Client: A phenylalanine on a target helix, the second of an adjacent pair, touches two loops of my nanobody at once. The target is immunity protein 35 of a polymorphic toxin system from Saccharothrix.

Target sequence: MTATLADEVPEPGGSTSFAEAEFEALIQGILKEDPPRLFAIVEEYGEREDAHVGAWGLAFSDHAEVITTEGTLRVGTQSADSALRFFKAPNITPRVVWADGLDDTWSGVTR

Starting nanobody: QVQLQESGGGLVQAGGSLRLSCAASGNILIGFVSGWYRQAPGKEREFVAAIGASGRPNYADSVKGRFTISRDNAKNTVYLQMNSLKPEDTAVYYCASPGLGYWGQGTQVTVSS

In silico complex, binder last:
Amino acid sequence: MTATLADEVPEPGGSTSFAEAEFEALIQGILKEDPPRLFAIVEEYGEREDAHVGAWGLAFSDHAEVITTEGTLRVGTQSADSALRFFKAPNITPRVVWADGLDDTWSGVTR
Amino acid sequence: QVQLQESGGGLVQAGGSLRLSCAASGNILIGFVSGWYRQAPGKEREFVAAIGASGRPNYADSVKGRFTISRDNAKNTVYLQMNSLKPEDTAVYYCASPGLGYWGQGTQVTVSS
Repeated sequence: MTATLADEVPEPGGSTSFAEAEFEALIQGILKEDPPRLFAIVEEYGEREDAHVGAWGLAFSDHAEVITTEGTLRVGTQSADSALRFFKAPNITPRVVWADGLDDTWSGVTR
Repeated sequence: QVQLQESGGGLVQAGGSLRLSCAASGNILIGFVSGWYRQAPGKEREFVAAIGASGRPNYADSVKGRFTISRDNAKNTVYLQMNSLKPEDTAVYYCASPGLGYWGQGTQVTVSS
């Protein structure tokens, strides 16, 4: 009966600072609490004849910030959808296209 | 206050050319979708040309190949170059940002045969 004694070093008690990995996890958690969503305003020309990005934006819980692709204007709006009126014209139909999580979440473009 | 001011209208012979200008005060119109519309007497206002915030132009079928819209952001101005004009192009031409409800006073274009 040979017992192996583990040399346990007590973990530091509750500290006012974080270990590096713990601090990185805290930062990731903060970012997940209420992140803005990335979107584009896509201008559809005709009936699915052509499309161009007219603007990019960030949608926060209570407002959005939108910047035209030429960079000449920035506008704050109540929401991503409320920005659409700036881009409307006959034969140009704007739409909000959400671009956050551009991994497999937008694979519907391929389907 | 925001104002749209058209200029460049007038009387021209069929086959001739005119260049319309739309100068905007403020910054809401030239960086967003801007366009030209026209209204002949007794007719509804119709779309002529627009330029998207992307810079892509778009035209009514009746003017494709003859009219060219462009934008100069530095001058806060939108242009409509009208070539090969026809009598049916006779109308009051308006510059607008219609989604925002801003319209100019209009400029008369008259094409004589």

Consultant: That is target Phe87, which meets binder Phe32 and Val33 in CDR1 and Ala53 in CDR2. Numbering runs sequentially along each chain, with no antibody scheme. All structures and outcomes here are computed, not measured.

Client: Taking this as the template, our best design so far, does swapping in N58S and P98G improve binding?

Consultant: Yes, it is a predicted improvement, and becomes the template. In CDR2, Ser58 keeps asparagine's hydrogen bond to target Asn91 and its contact with Tyr45, but stops packing against Asn91. In CDR3, Gly98 only grazes the target, as proline did. A smaller side chain or a freer loop may help, but neither swap is isolated.

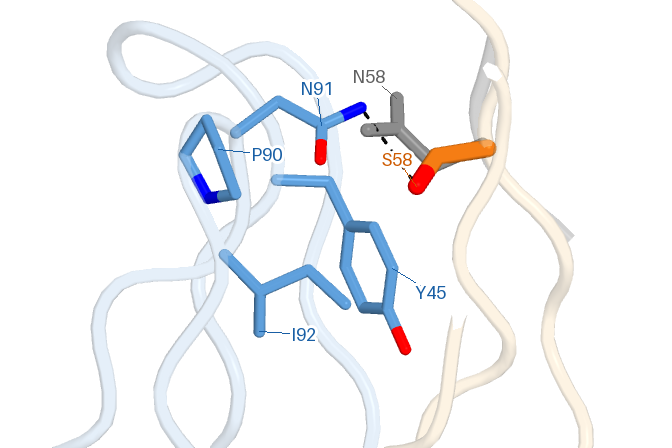
N58S beside target Tyr45 and Asn91, with the old side chain gray, the new one orange and target residues blue. Dashes in these pictures mark polar contacts in a single prediction; the text counts only contacts that most of the models share.

Client: After G31E and F32Y, how well does it bind?

Consultant: Probably far less well, and no reliable pose emerges. In the template, binder Phe32 lies against target Thr68, Leu73, Val75, Phe86 and Phe87, with binder Gly31 at the edge. This largely nonpolar patch may reject the charge, the added hydroxyl or both.

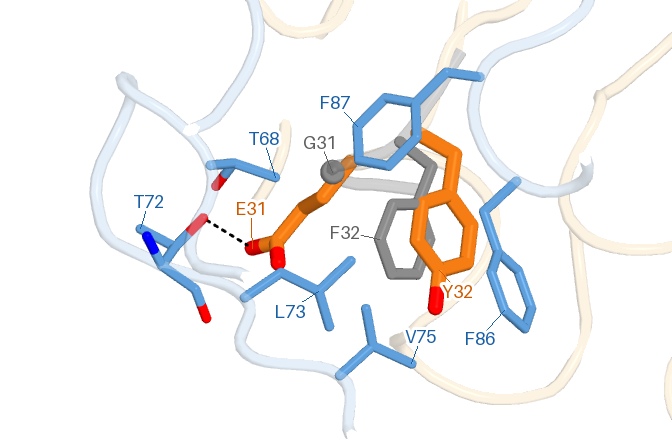
F32Y and G31E with target Thr68, Leu73, Val75, Phe86 and Phe87.

Client: Should R56S with S58N bind worse than the template?

Consultant: Yes, it is predicted to be worse. Binder Ser56 hydrogen-bonds to target His52 but gives up arginine's salt bridge to Asp50. Binder Asn58 misses the bond to target Asn91, and binder Ser54 loses its bonds to target Glu43 and Tyr45. One new bond seems a poor trade for that network.

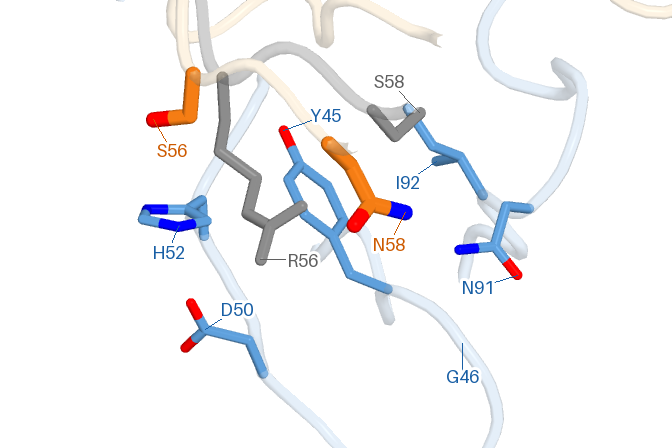
R56S and S58N near target Tyr45, Asp50, His52 and Asn91.

Client: Is the step to L29I and F32L an improvement?

Consultant: No, the prediction is a step backward. Binder Leu29 rests on target Leu73, whereas isoleucine finds no lasting contact. Binder Leu32 reaches most of phenylalanine's partners but misses target Thr68. Both swaps stay hydrophobic, which suggests that shape and reach matter too.

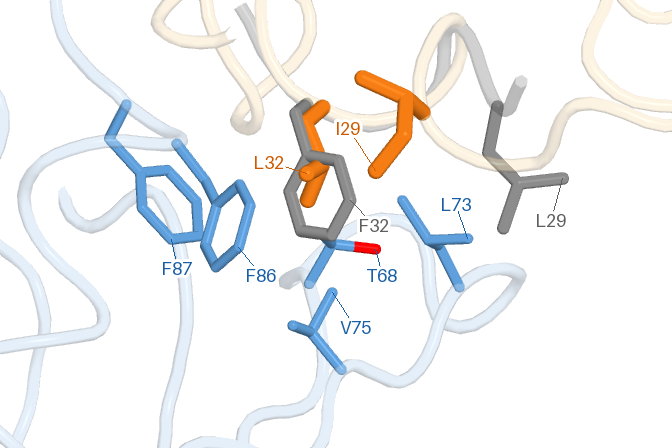
F32L and L29I with target Thr68, Leu73, Val75 and Phe87.

Client: How does binding look after R56S and S58Y?

Consultant: Weaker than before, by prediction. Binder Tyr58 spreads onto target Gly46 and Glu49, exchanging the hydrogen bond to Asn91 for one to Glu49. Binder Ser56 again bonds to target His52 and forfeits the Asp50 salt bridge. Both R56S variants fall behind, pointing to the lost charge, though each also replaces binder Ser58.

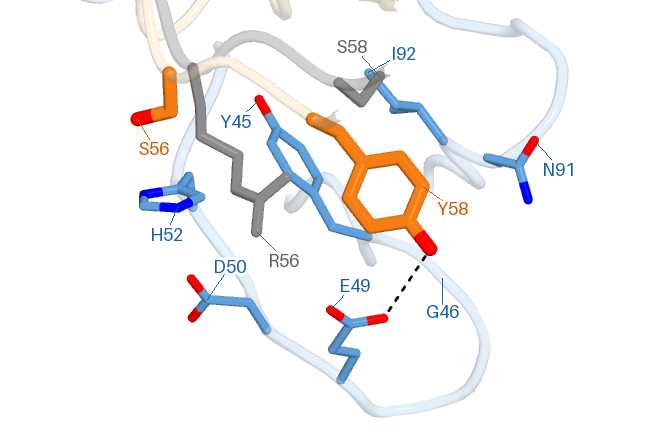
R56S and S58Y near target Tyr45, Glu49, Asp50 and His52.

Client: Would G31Y with S54E bind worse than the template?

Consultant: Yes, far worse in the prediction, with no dependable placement. The template's Ser54 hydrogen-bonds to target Glu43 and Tyr45, so glutamate there would probably bring two negative charges together. Tyrosine at binder position 31 might also crowd target Thr68 and Leu73.

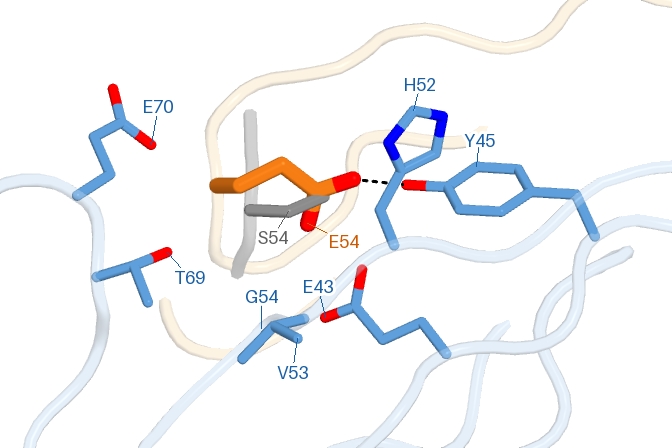
S54E with target Glu43, Tyr45 and His52.

Client: Do A53H and S54N improve on the template?

Consultant: No, they are a large predicted setback, leaving the pose uncertain. Binder Ala53 normally tucks against target Gly54, Thr68 and Phe87 while its backbone bonds to Glu43. Histidine may not fit there, and asparagine may not reproduce the neighboring serine's bonds.

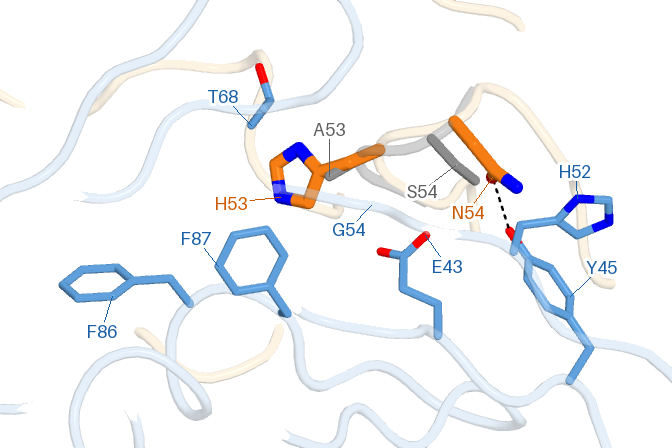
A53H and S54N with target Glu43, Tyr45, Gly54 and Phe87.

Client: How well does it bind with S54N and S58M?

Consultant: Less well, the model suggests. Binder Asn54 loses serine's bonds to target Glu43 and Tyr45. Binder Met58 lies against target Tyr45, Gly46 and Asn91 without a hydrogen bond, and the salt bridge from binder Arg56 disappears too. Extra packing apparently cannot replace those polar links.

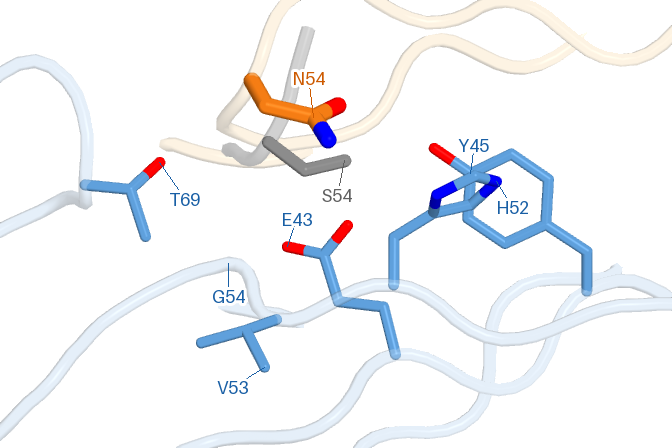
S54N near target Glu43, Tyr45, His52 and Thr69.

Client: Should I expect weaker binding from Y59F and G98K?

Consultant: Yes, weaker is the expectation. Binder residue 59 only brushes target Asn91, with or without its hydroxyl. Binder Lys98 finds no stable partner, where glycine lightly touches target Arg85, Phe86 and Lys88. Repulsion from those basic residues is possible, but the contacts explain little.

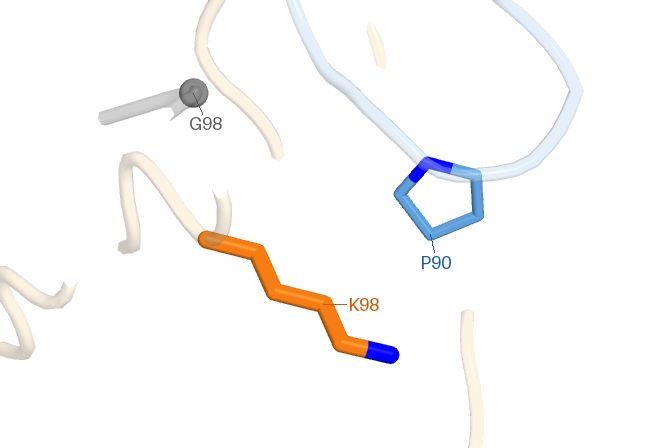
G98K near target Pro90, with the old binder laid onto the new pose.

Client: Is the G31W and G98R variant an improvement?

Consultant: No, it is modelled as a step backward. Binder Trp31 packs against target Leu73, and binder Arg98 bonds to the backbone of target Phe87 and Lys88. However, binder Phe32 loses target Thr68, Val75 and Phe87. The larger residues may gain their contacts by unseating that ring.

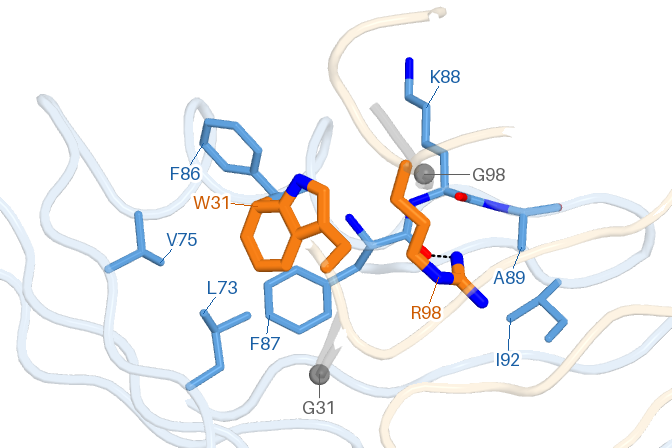
G98R and G31W with target Leu73, Phe86, Phe87 and Lys88.

Client: After G31A and G101T, how well does it bind?

Consultant: Better than before, by prediction, so this is the new template. Binder Ala31 settles against target Thr68 and Leu73, which glycine only skims. Binder Thr101 brushes target Arg85 and Phe86, and binder Ser54 adds a backbone bond to target Glu43. A methyl group plausibly fills a gap too tight for bigger residues, although Thr101 may share the credit.

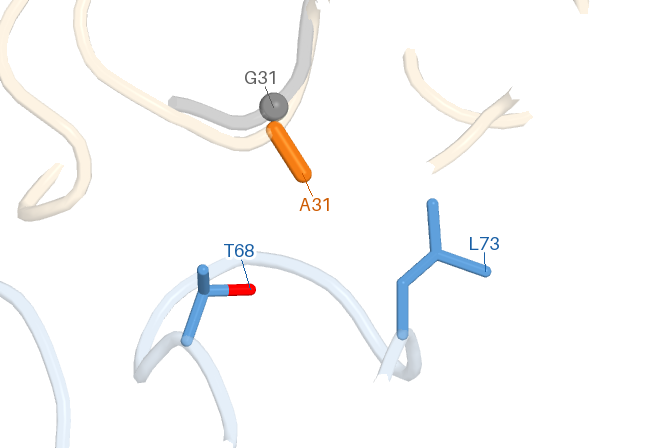
G31A beside target Thr68 and Leu73.

Client: Should S54L and R56G bind worse than this template?

Consultant: Yes, the predicted loss is large. Binder Leu54 touches target Thr69, but its side chain cannot hydrogen-bond to Glu43 or Tyr45. Binder Gly56 has no charge to offer target Asp50, and the framework's Arg71 loses its salt bridge to target Glu70. Much of the polar interface is gone.

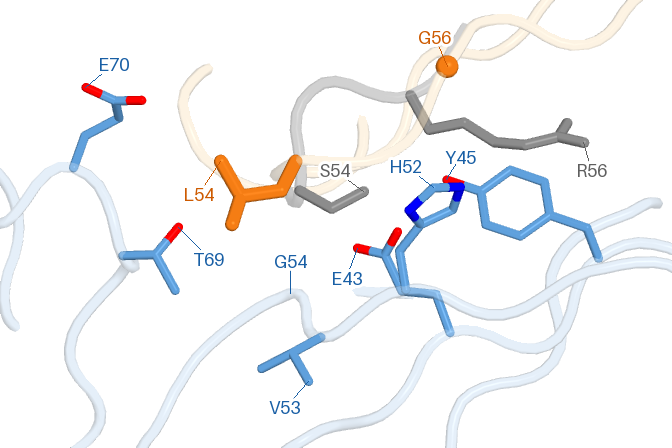
S54L and R56G near target Glu43, Tyr45, Thr69 and Glu70.

Client: Does G52K with S54T make a better binder?

Consultant: No, it is expected to be much worse, with no trustworthy pose. The template's Gly52 sits near target Glu43, Tyr45, Glu70 and Ile92, where lysine may lack room despite the nearby acids. Binder Thr54 keeps a hydroxyl, but its extra methyl could disturb the bonding geometry.

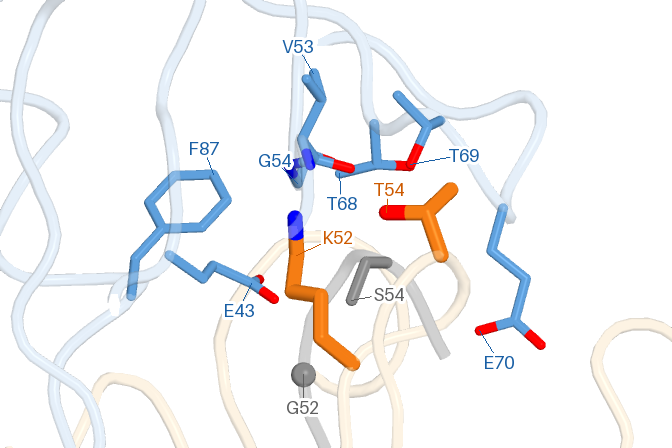
S54T and G52K laid onto the earlier design's pose, near target Glu43, Thr68 and Glu70.

Client: What happens to binding with N27W and S54N?

Consultant: It is predicted to weaken. In CDR1, Trp27 reaches target Val75, where asparagine has no regular partner. Binder Asn54 bonds to target His52 in place of Glu43 and Tyr45, and binder Ser58 slips off that tyrosine. Serine's particular bonds seem worth more than these replacements.

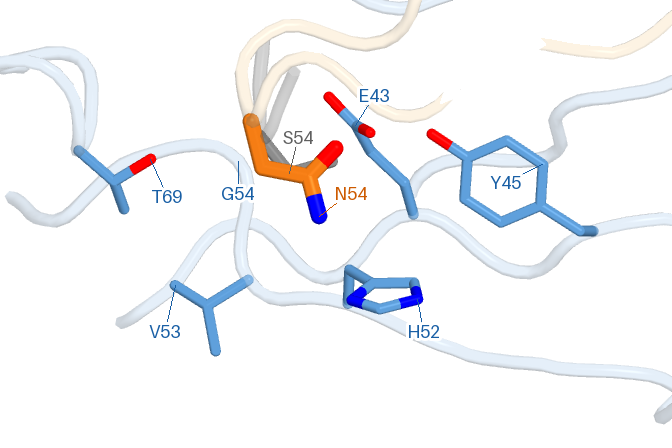
S54N with target Glu43, Tyr45 and His52.

Client: Would S58L and G98D fall behind the template?

Consultant: Yes, computed binding is worse. Binder Leu58 packs against target Tyr45 and Asn91 but lacks serine's hydrogen bond. Binder Asp98 meets target Lys88, Ala89 and Pro90, while binder Val33 loses its backbone bond to target Phe86. The lost bonds may outweigh the added contact.

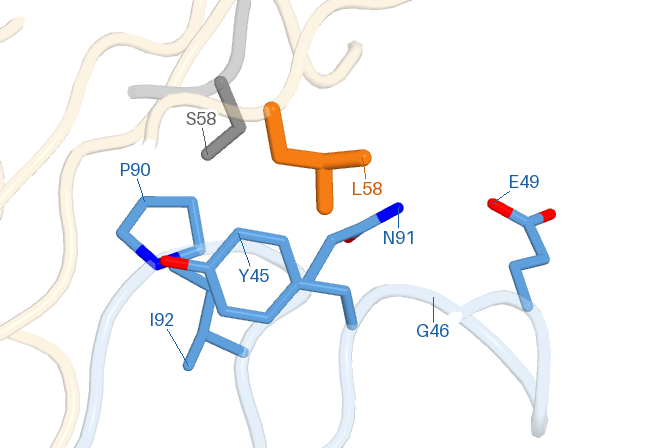
S58L near target Tyr45, Pro90 and Asn91.

Client: Is the step to A31G and G99S an improvement?

Consultant: No, it is a long way backward in the prediction. Binder Gly31 gives up alanine's snug contact with target Thr68 and Leu73. Binder Ser99 touches target Lys88 but loses glycine's backbone bond to Phe86. Since earlier templates tolerate Gly31, I suspect G99S accounts for much of the drop.

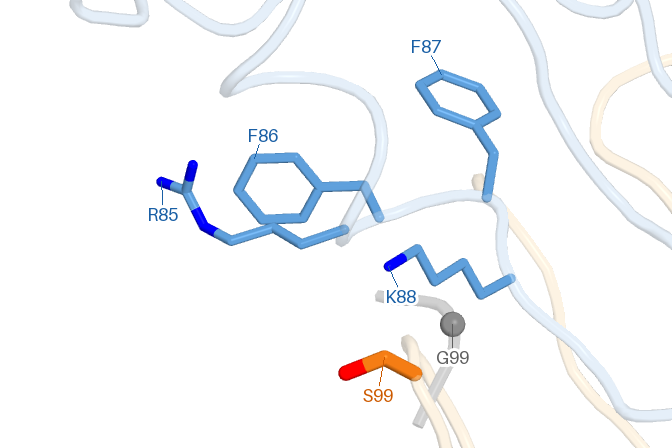
G99S beside target Arg85, Phe86, Phe87 and Lys88.

Client: After I28L, Y59M and L100E, how well does it bind?

Consultant: It is expected to bind better, and all three swaps enter the template. Binder Leu28 touches target Leu73 more lightly than isoleucine, binder Met59 grazes target Asn91, and binder Ser54 loses its backbone bond to target Glu43. These contacts don't explain the gain. Binder Glu100, like leucine, only skims target Arg85 and Lys88, though its negative charge may suit them.

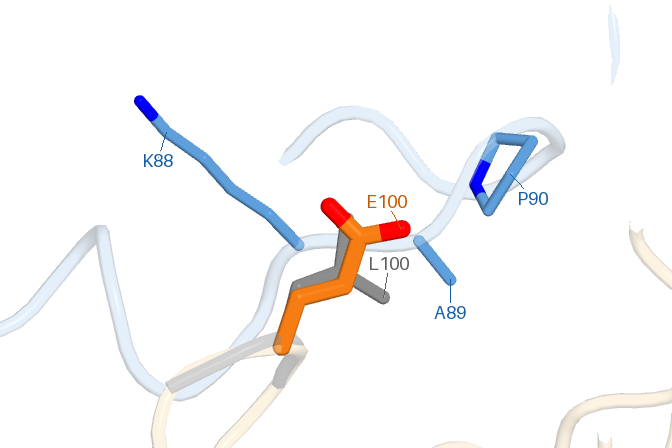
L100E near target Lys88, Ala89 and Pro90.

Client: Should G55S with G99P bind worse than that template?

Consultant: Yes, far worse by prediction. Binder Ser55 gains a hydrogen bond to target Glu70, which glycine only approaches. Binder Pro99 leans on target Arg85, but binder residues 99 and 33 both lose their backbone bonds to target Phe86. Proline has no amide hydrogen, and since serine also loses the bond at 99, the loop may need glycine's small size or flexibility.

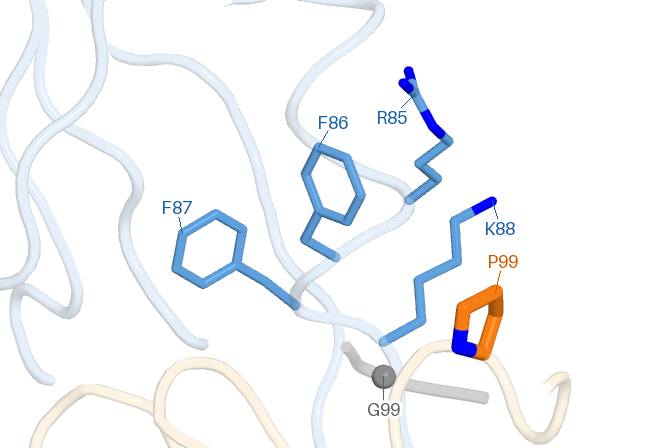
G99P beside target Arg85, Phe86 and Lys88.

Client: Which design comes out best overall?

Consultant: The one carrying I28L, G31A, N58S, Y59M, P98G, L100E and G101T. It is predicted to bind far better than the start, with moderate confidence in its modelled interface.

Final sequence: QVQLQESGGGLVQAGGSLRLSCAASGNLLIAFVSGWYRQAPGKEREFVAAIGASGRPSMADSVKGRFTISRDNAKNTVYLQMNSLKPEDTAVYYCASGGETYWGQGTQVTVSS

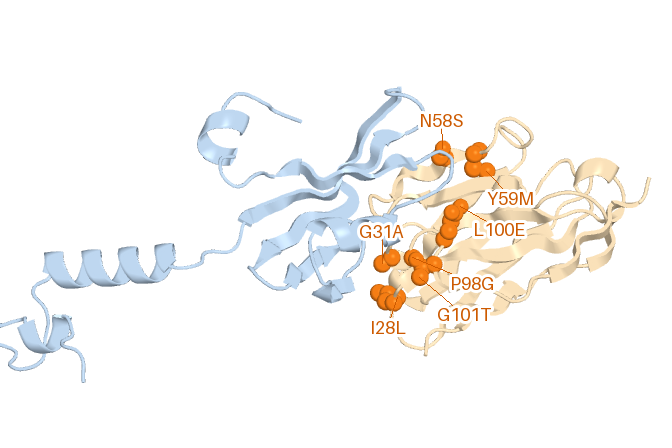
The whole final complex, with the target pale blue, the binder pale orange and side chains that differ from the start as orange spheres.

Client: So what does this target want from a binder?

Consultant: The predictions favor phenylalanine at binder position 32, covering target Thr68, Leu73, Val75, Phe86 and Phe87, with a small alanine beside it at 31. Binder Val33 and Gly99 hold target Phe86 through backbone bonds, while the framework's Tyr37 and Phe47 rest on target Pro90.

On the polar side, they favor compact residues and matched charges. Binder Ala53 and Ser54 bond to target Glu43, the serine also to target Tyr45, and binder Ser58 to target Asn91. Binder Arg56 and Arg71 pair with target Asp50 and Glu70, respectively.

They disfavor bulk at binder positions 31, 52 and 53, charged residues at 98, and replacing Phe32, Ser54, Arg56, Ser58 or Gly99. Because every step combines swaps, these preferences are inferences, but new contacts repeatedly fail to make up for disturbing the established hydrogen bonds or the seating of Phe32.